Designing a minibinder against Regulator of ribonuclease activity B

An acidic protein surface poses a chemical problem: its carboxylates are well solvated, so a binder must repay the cost of displacing their water while also fitting the nonpolar groups among them. The target here, Regulator of ribonuclease activity B from Alteromonadales, presented such a mixture across its helices, strands and loops. All structures and binding outcomes described here were computed rather than measured.

Target sequence, possibly a single domain: MDQELESLQQFNREIRQALLDDGSDPDGLYVLEHHFSAEDFNLLEAAAVAAFKAGYEVTDAEQVEDEDGNNLFSFDVVNEQPLDLAVLDDECKTMLENAEKWGVYYDGWGTYFVDPDGTEEPSEDNS

Starting binder: MDIEITIRIEERPEPGGGVSLLLILKVIYRDPRGRVRRAKAAFAFRARNVRRALRRLRRYLRRAARRILARIRRRLRRALRQ

Predicted starting complex, target first:
Amino acid sequence: MDQELESLQQFNREIRQALLDDGSDPDGLYVLEHHFSAEDFNLLEAAAVAAFKAGYEVTDAEQVEDEDGNNLFSFDVVNEQPLDLAVLDDECKTMLENAEKWGVYYDGWGTYFVDPDGTEEPSEDNS
Amino acid sequence: MDIEITIRIEERPEPGGGVSLLLILKVIYRDPRGRVRRAKAAFAFRARNVRRALRRLRRYLRRAARRILARIRRRLRRALRQ
């Protein structure tokens, strides 16, 4: 049994439910941040390049704090998508497969509340 | 209450050793029109042990707070221009 995938897919349900319980837009587009990490900067940077070439939006690679004297490096794959469980479950499987292909860890993901009122605030061209 | 901040952390043991964390950061505030608004981040991640989990928790919490605060500032600046 692939308990790693099941554990991640259980989080999908909990994150979605926590957002919807607070009134987040069930039909909104959510910015998901999928977190990848490695202990070798060159390997992590190569993985980020591979993700970019595959068409993903990728953040700059960052150094995170060491564990037991080793450096840890990370980047995110950023995607805008609906918060449907079927989409989330398939995406988690894809991200685990990508991590294996790229030789890095897939640590998890996160997202942000989408205001259902979306309401008449003008959009800005630049932030 | 002008601004409310809630942090919820749920920890689960992993079957092969290590832990999983669910981090929820919620900020409730009132915009210039008096409307209650929410900003929230939800993250789930795995770590091999508690020490690594705590280090990741600190980083994710800092990142989430920074992004939420930037969004709130942008909304407030936009509202004040009108």

The binder was an arginine-rich, 82-residue protein with three strands and a helix. In the starting model, its third strand paired with the target backbone between Asp107 and Phe113, its first two strands faced a target helix, and its own helix lay over the target's sheet. Each variant was made from the running best and compared with it.

1. Leu22Lys with Lys26Tyr, both in the second strand, was predicted to weaken binding. Leu22 had rested against target Phe11 and Ile15, and Lys26 had formed a salt bridge with target Asp22. The variant could not be placed reliably, so its contacts were unknown. Putting a charge on a nonpolar patch and removing an ion pair were both plausible costs.

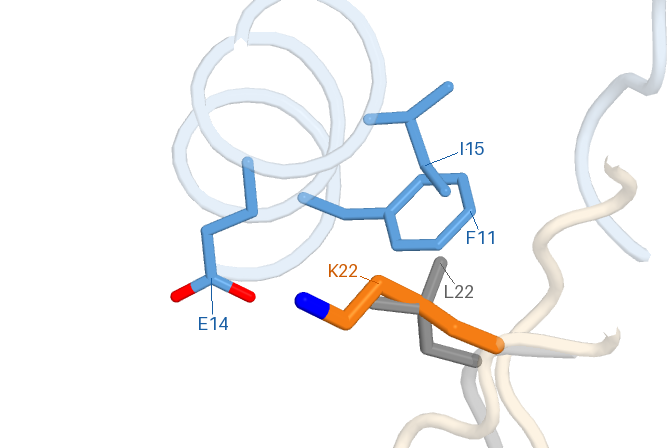
Leu22Lys near target Phe11, Glu14 and Ile15, with the old side chain gray, the new one orange and target residues blue. Only one of the repeated predictions is pictured each time, with dashes for its possible hydrogen bonds; the description keeps to bonds found in a majority of the models.

2. With Pro15Arg and Arg75Tyr, computed binding went down. Pro15, in a loop, had touched target Gln3, while Arg75, in the helix, had only grazed target Glu121. No dependable pose emerged, and those sparse contacts explained little, although losing proline may have loosened the loop.

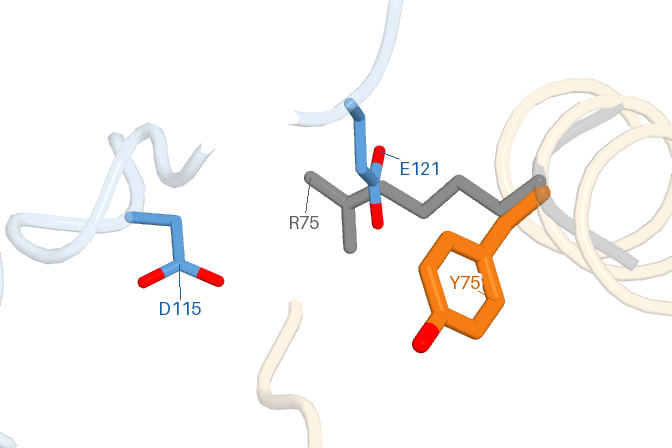
Arg75Tyr, laid onto the earlier design's pose, with target Asp115 and Glu121.

3. Ala42Glu and Ala44Glu, in the third strand, made predicted affinity fall sharply. The alanines had made backbone hydrogen bonds to target Thr111 and Trp109, respectively, and Ala44 had fitted against target Phe11 and Ile15. The new binding geometry was uncertain. Glutamates probably brought too much bulk and charge into this close, largely nonpolar space.

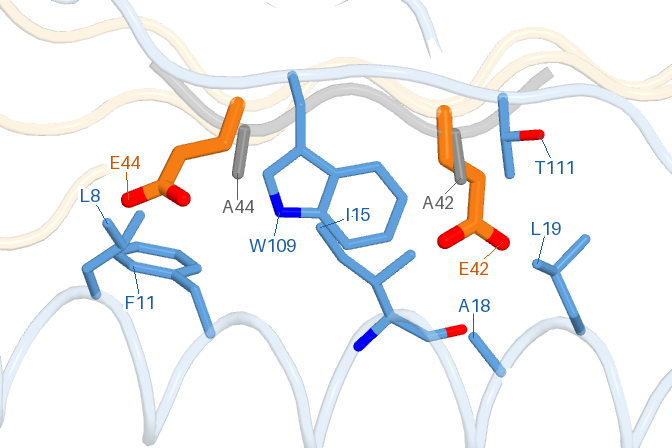
Ala42Glu and Ala44Glu with target Phe11, Ile15, Leu19, Trp109 and Thr111.

4. Predicted affinity fell with Ala41Asp and Arg58Gly. Ala41, in the third strand, had lain against target Tyr112, whereas Arg58, in the helix, had no persistent partner. The model gave no trustworthy arrangement. Aspartate may have fitted poorly beside the aromatic ring, and glycine may have destabilized the helix.

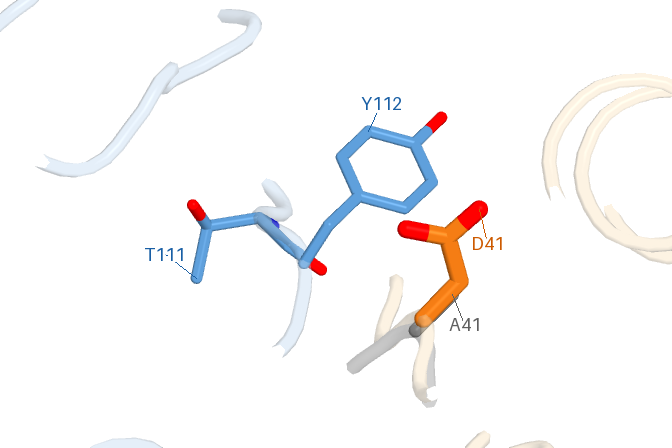
Ala41Asp, laid onto the earlier design's pose, with target Thr111 and Tyr112.

5. The pair Ala41Glu and Phe43Leu was predicted to weaken binding. These third-strand neighbours had both contacted target Tyr112, and Phe43 had also covered target Gly110. A glycine leaves the backbone exposed for a flat ring to lie on, so leucine may have been a poor substitute. With the pose unresolved, the new glutamate was an equally possible cause.

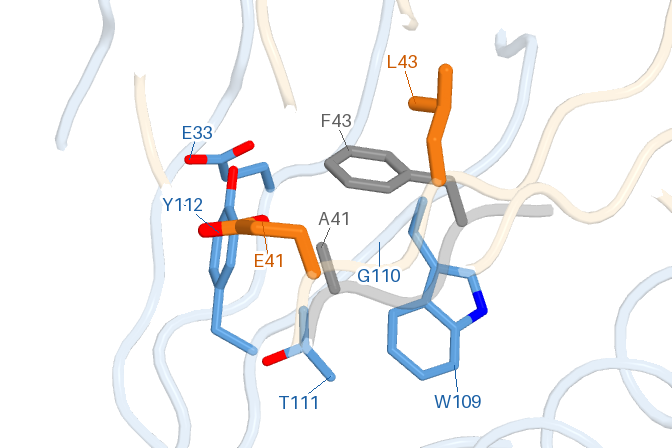
Ala41Glu and Phe43Leu, laid onto the earlier design's pose, with target Glu33, Gly110 and Tyr112.

6. Computed binding went down after Arg35Gly and Arg37Lys, early in the third strand. Arg35 had no lasting target contact, and Arg37 had merely brushed target Thr119. The variant's placement was unreliable, and the old contacts offered no clear explanation. Glycine may have made the strand too flexible.

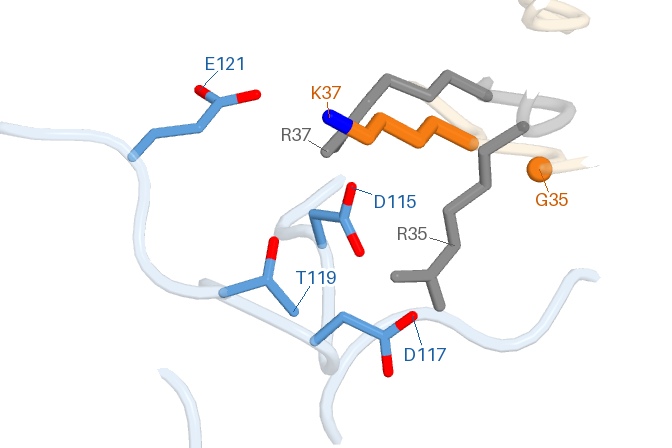
Arg35Gly and Arg37Lys, laid onto the earlier design's pose, with target Asp117 and Thr119.

7. Arg56His and Arg67Met, both in the helix, left predicted affinity about the same. Arg56 had hydrogen-bonded to target Ser37 and paired with target Asp107, which histidine scarcely reached. Met67 kept the packing on target Tyr112 but lost the salt bridge to target Glu33. Binder Arg63 picked up Glu33 and Arg59 paired with target Asp76, suggesting that nearby arginines could compensate. The starting design remained the running best.

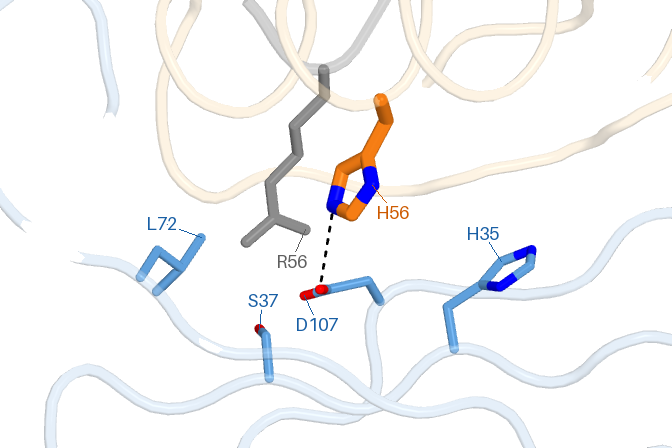
Arg56His with target His35, Ser37, Leu72 and Asp107.

8. With Ile24Phe and Lys40Glu, computed binding went up greatly. In the second strand, Phe24 settled onto target Ala18, which isoleucine had hardly touched. In the third, Glu40 kept the backbone hydrogen bond to target Phe113 but gave up lysine's contacts with target Ala18 and Leu19. It also replaced a salt bridge to target Asp22 with like charges side by side, while binder Arg38 formed a bridge to Asp22. Fuller nonpolar packing and this rearranged ion pair may have outweighed the repulsion, though neither change was tested alone. Both were carried forward in the new running best.

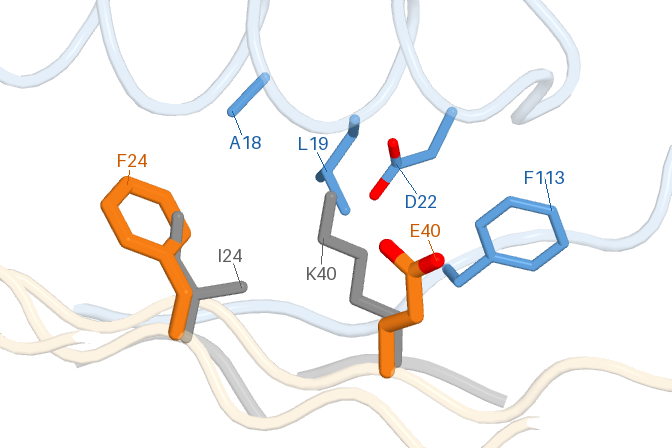
Ile24Phe and Lys40Glu with target Ala18, Leu19, Asp22 and Phe113.

9. Arg35Pro with Glu40Tyr was predicted to weaken binding severely. Arg35 had by then paired with target Asp117, a contact that proline lost. Tyr40 hydrogen-bonded to target Asp22, but its backbone bond to target Phe113 disappeared and the binder shifted. Binder Arg38, Ser20 and Phe43 lost their contacts with target Asp22, Phe11 and Gly110, respectively. Either the bulky ring or proline, which lacks a backbone NH, could have disturbed the strand pairing.

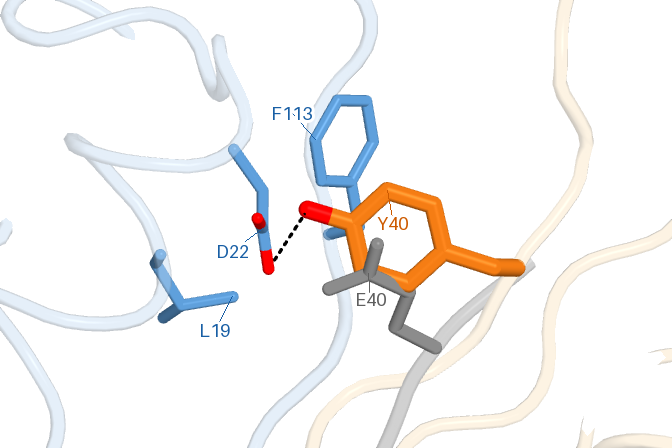
Glu40Tyr with target Leu19, Asp22 and Phe113.

10. Computed binding held roughly steady with Tyr60Ser and Arg63Asn, in the helix. Serine retained little of tyrosine's packing on target His35, and asparagine lost the salt bridge to target Asp76. Binder Arg56 and Arg59 gained contacts with target Leu72 and Glu62, and Arg78 paired with target Glu120, perhaps offsetting the losses. The changes were not kept.

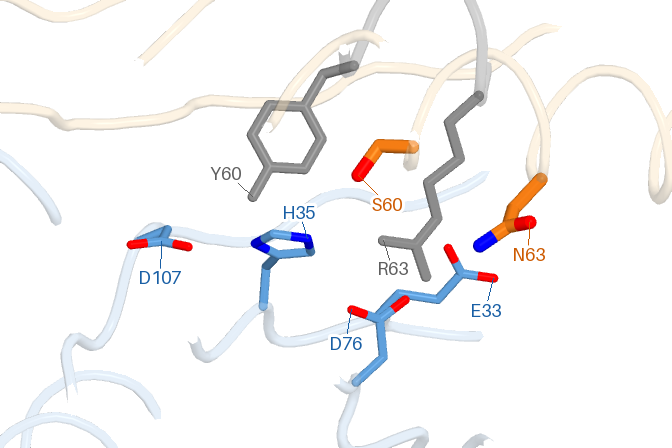
Tyr60Ser and Arg63Asn with target Glu33, His35, Asp76 and Asp107.

11. Ala41Arg and Arg51Leu brought a large fall in predicted affinity. Arg41 stayed against target Tyr112, added a hydrogen bond to it and formed a salt bridge with target Glu33, but binder Phe43 lost its packing on Tyr112. In the helix, Leu51 gave up only a faint contact with target Asp68. The long side chain at 41 may have crowded its neighbour, showing that added polar contacts need not improve a design.

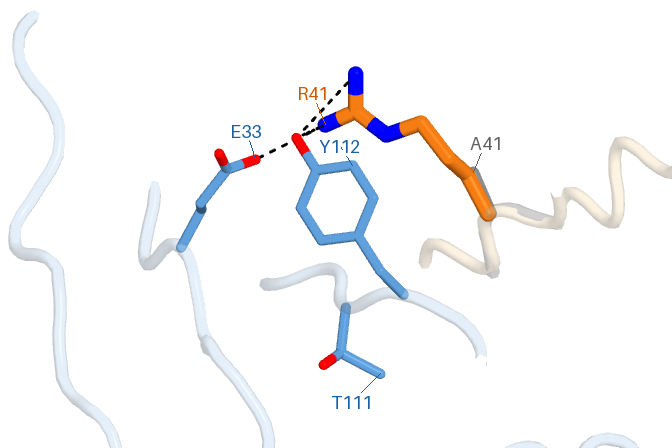
Ala41Arg with target Glu33, Thr111 and Tyr112.

12. Glu40Gln with Arg71Met made no appreciable difference to computed binding. Glutamine replaced the repulsion from target Asp22 with a hydrogen bond and preserved the backbone bond to target Phe113. In the helix, Met71 lost arginine's hydrogen bond to the Phe113 backbone, while binder Ala42 and Arg63 gained contacts with target Leu19 and Glu62. Gains and losses may have cancelled, and a negative charge at 40 appeared unnecessary. The running best stood.

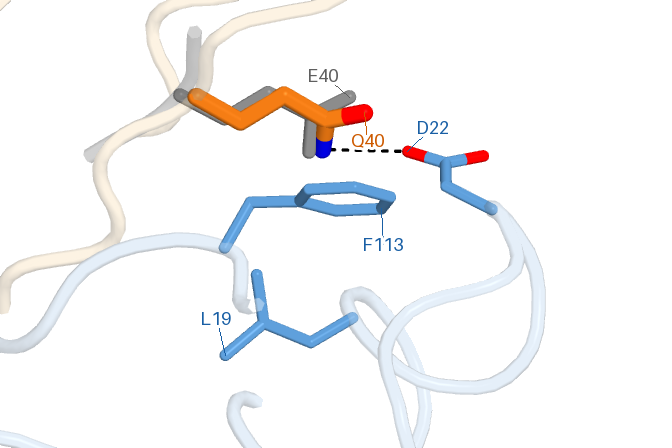
Glu40Gln with target Leu19, Asp22 and Phe113.

13. Predicted affinity rose with Glu10Arg and Val50Ser. In the first strand, Glu10 had sat near the like charge of target Glu14, and arginine turned that repulsion into a salt bridge. Position 50, in the helix, had no regular target contact as either residue, and binder Arg46 lost its packing on target Leu8. The charge reversal was the likelier explanation, although it was not isolated. This variant, with both changes, became the running best.

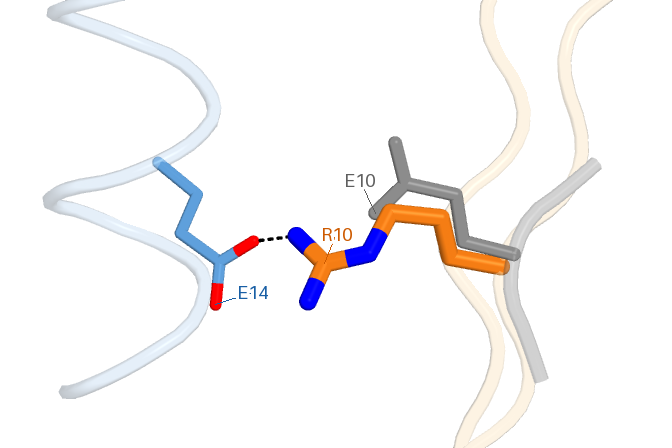
Glu10Arg with target Glu14.

14. For Ala41Tyr with Arg46Ser, computed binding went down steeply. Tyr41 hydrogen-bonded to target His35 and covered target Gly110 and Tyr112, while binder Phe43 left Tyr112 for target Gly108 and Trp109. At the end of the third strand, Ser46 kept the backbone bond to target Asp107 but lost arginine's salt bridge to target Glu4, packing on Tyr105 and hydrogen bond to the Tyr106 backbone. Binder Arg59 and Arg71 also lost polar contacts. Crowding at 41 and a lost anchor at 46 may both have contributed.

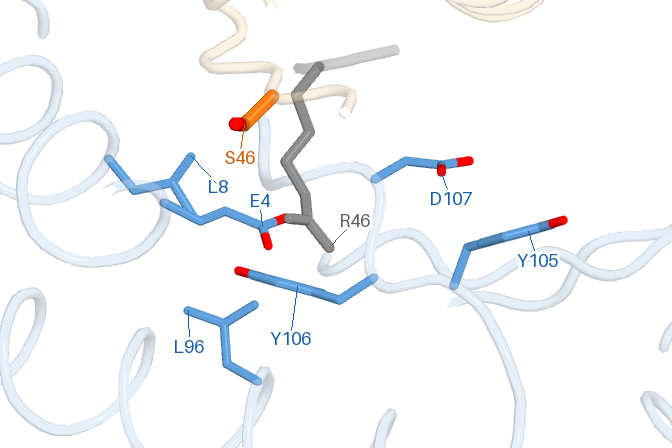
Arg46Ser with target Glu4, Leu8, Tyr105, Tyr106 and Asp107.

15. Ala41Tyr with Arg52Tyr was predicted to weaken binding. Tyr41 again lay on target Gly110 and Tyr112, and binder Phe43 exchanged Tyr112 for target Trp109. In the helix, position 52 traded a salt bridge with target Glu67 for packing on target Leu72. Binder Arg46 and Arg56 lost contacts with target Tyr105 and Ser37. The new contacts, including a bridge from binder Arg35 to target Asp117, apparently did not cover these losses.

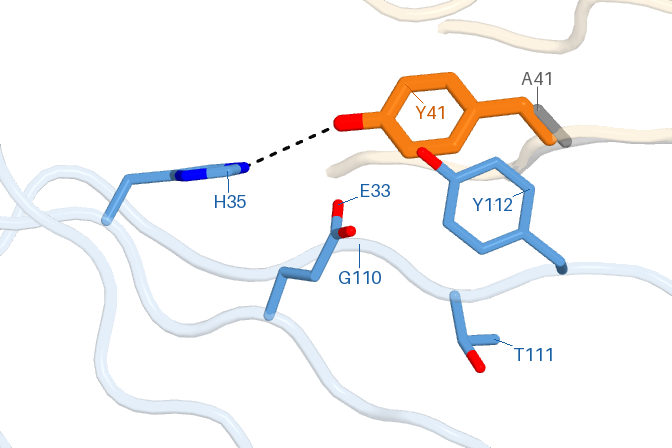
Ala41Tyr with target Glu33, His35, Gly110 and Tyr112.

16. Predicted affinity fell when Ala41Tyr was paired with Phe45Met. Third-strand position 45 touched the target only lightly as either residue. Tyr41 occupied target Gly110 and Tyr112, and binder Phe43 again moved from Tyr112 to target Trp109. Binder Phe24 and Arg46 lost their packing on target Ile15 and Tyr105. These losses suggested that extra bulk at 41 unsettled the fit well beyond its own site.

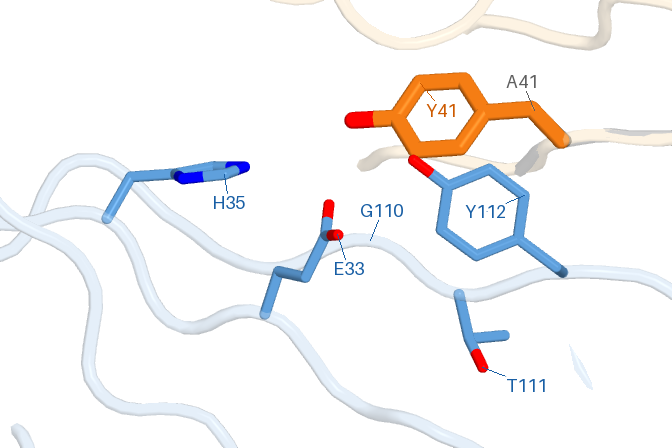
Ala41Tyr with target His35, Gly110, Thr111 and Tyr112.

17. Ala41Tyr and Arg75Leu together were predicted to weaken binding greatly. Tyr41 packed as before, and leucine removed the salt bridge that Arg75 had by then formed with target Asp115. Binder Phe24 lost target Ile15, and both Arg46 and Arg56 lost target Tyr105. No loss of Phe43 packing appeared this time, so its displacement could not explain every result with Tyr41. The missing salt bridge may have deepened the fall.

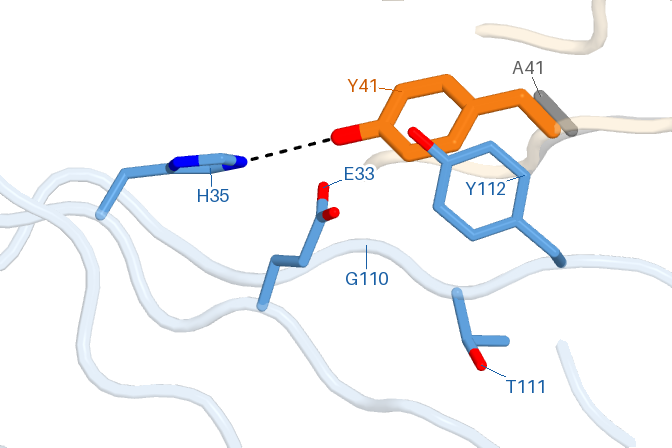
Ala41Tyr with target Glu33, Gly110, Thr111 and Tyr112.

The overall best was variant 13, carrying Glu10Arg, Ile24Phe, Lys40Glu and Val50Ser. Its predicted affinity was far above that of the start, and its interface was modelled with confidence.

Final binder: MDIEITIRIRERPEPGGGVSLLLFLKVIYRDPRGRVRRAEAAFAFRARNSRRALRRLRRYLRRAARRILARIRRRLRRALRQ

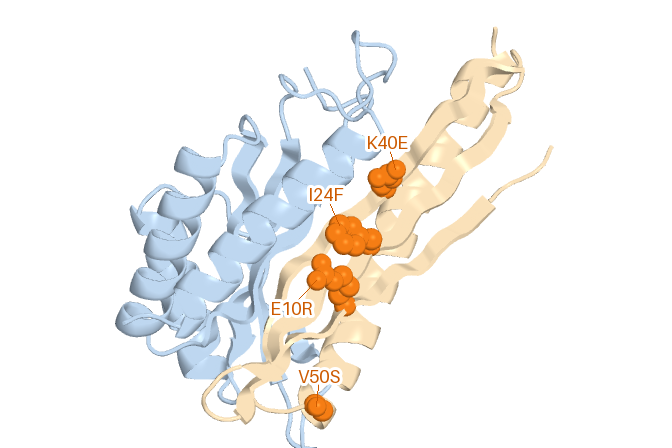
The whole final complex, with the target pale blue, the binder pale orange and side chains that differ from the start as orange spheres.

Because changes came in pairs, the preferences at single positions remained inferences. The predictions favored an intact third strand, with binder positions 40, 42, 44 and 46 bonded to the backbone of target Phe113, Thr111, Trp109 and Asp107. They favored small side chains at 41, 42 and 44, Phe43 over target Gly110 and Tyr112, and nonpolar Leu22 and Phe24 against target Phe11, Ile15 and Ala18. Position 40 accepted glutamate or glutamine.

Around this core, the predictions favored positive charges facing target carboxylates: binder Arg10 at Glu14, Lys26 and Arg38 at Asp22, Arg46 at Glu4, and possibly Arg52 at Glu67 and Arg75 at Asp115. Helix positions 56, 60, 63, 67 and 71 were more forgiving. The features to avoid, on these predictions, were charges on the nonpolar patch, glycine or proline in the pairing strand, and enlargement of Ala41, where aspartate, glutamate, arginine and tyrosine each accompanied weaker computed binding.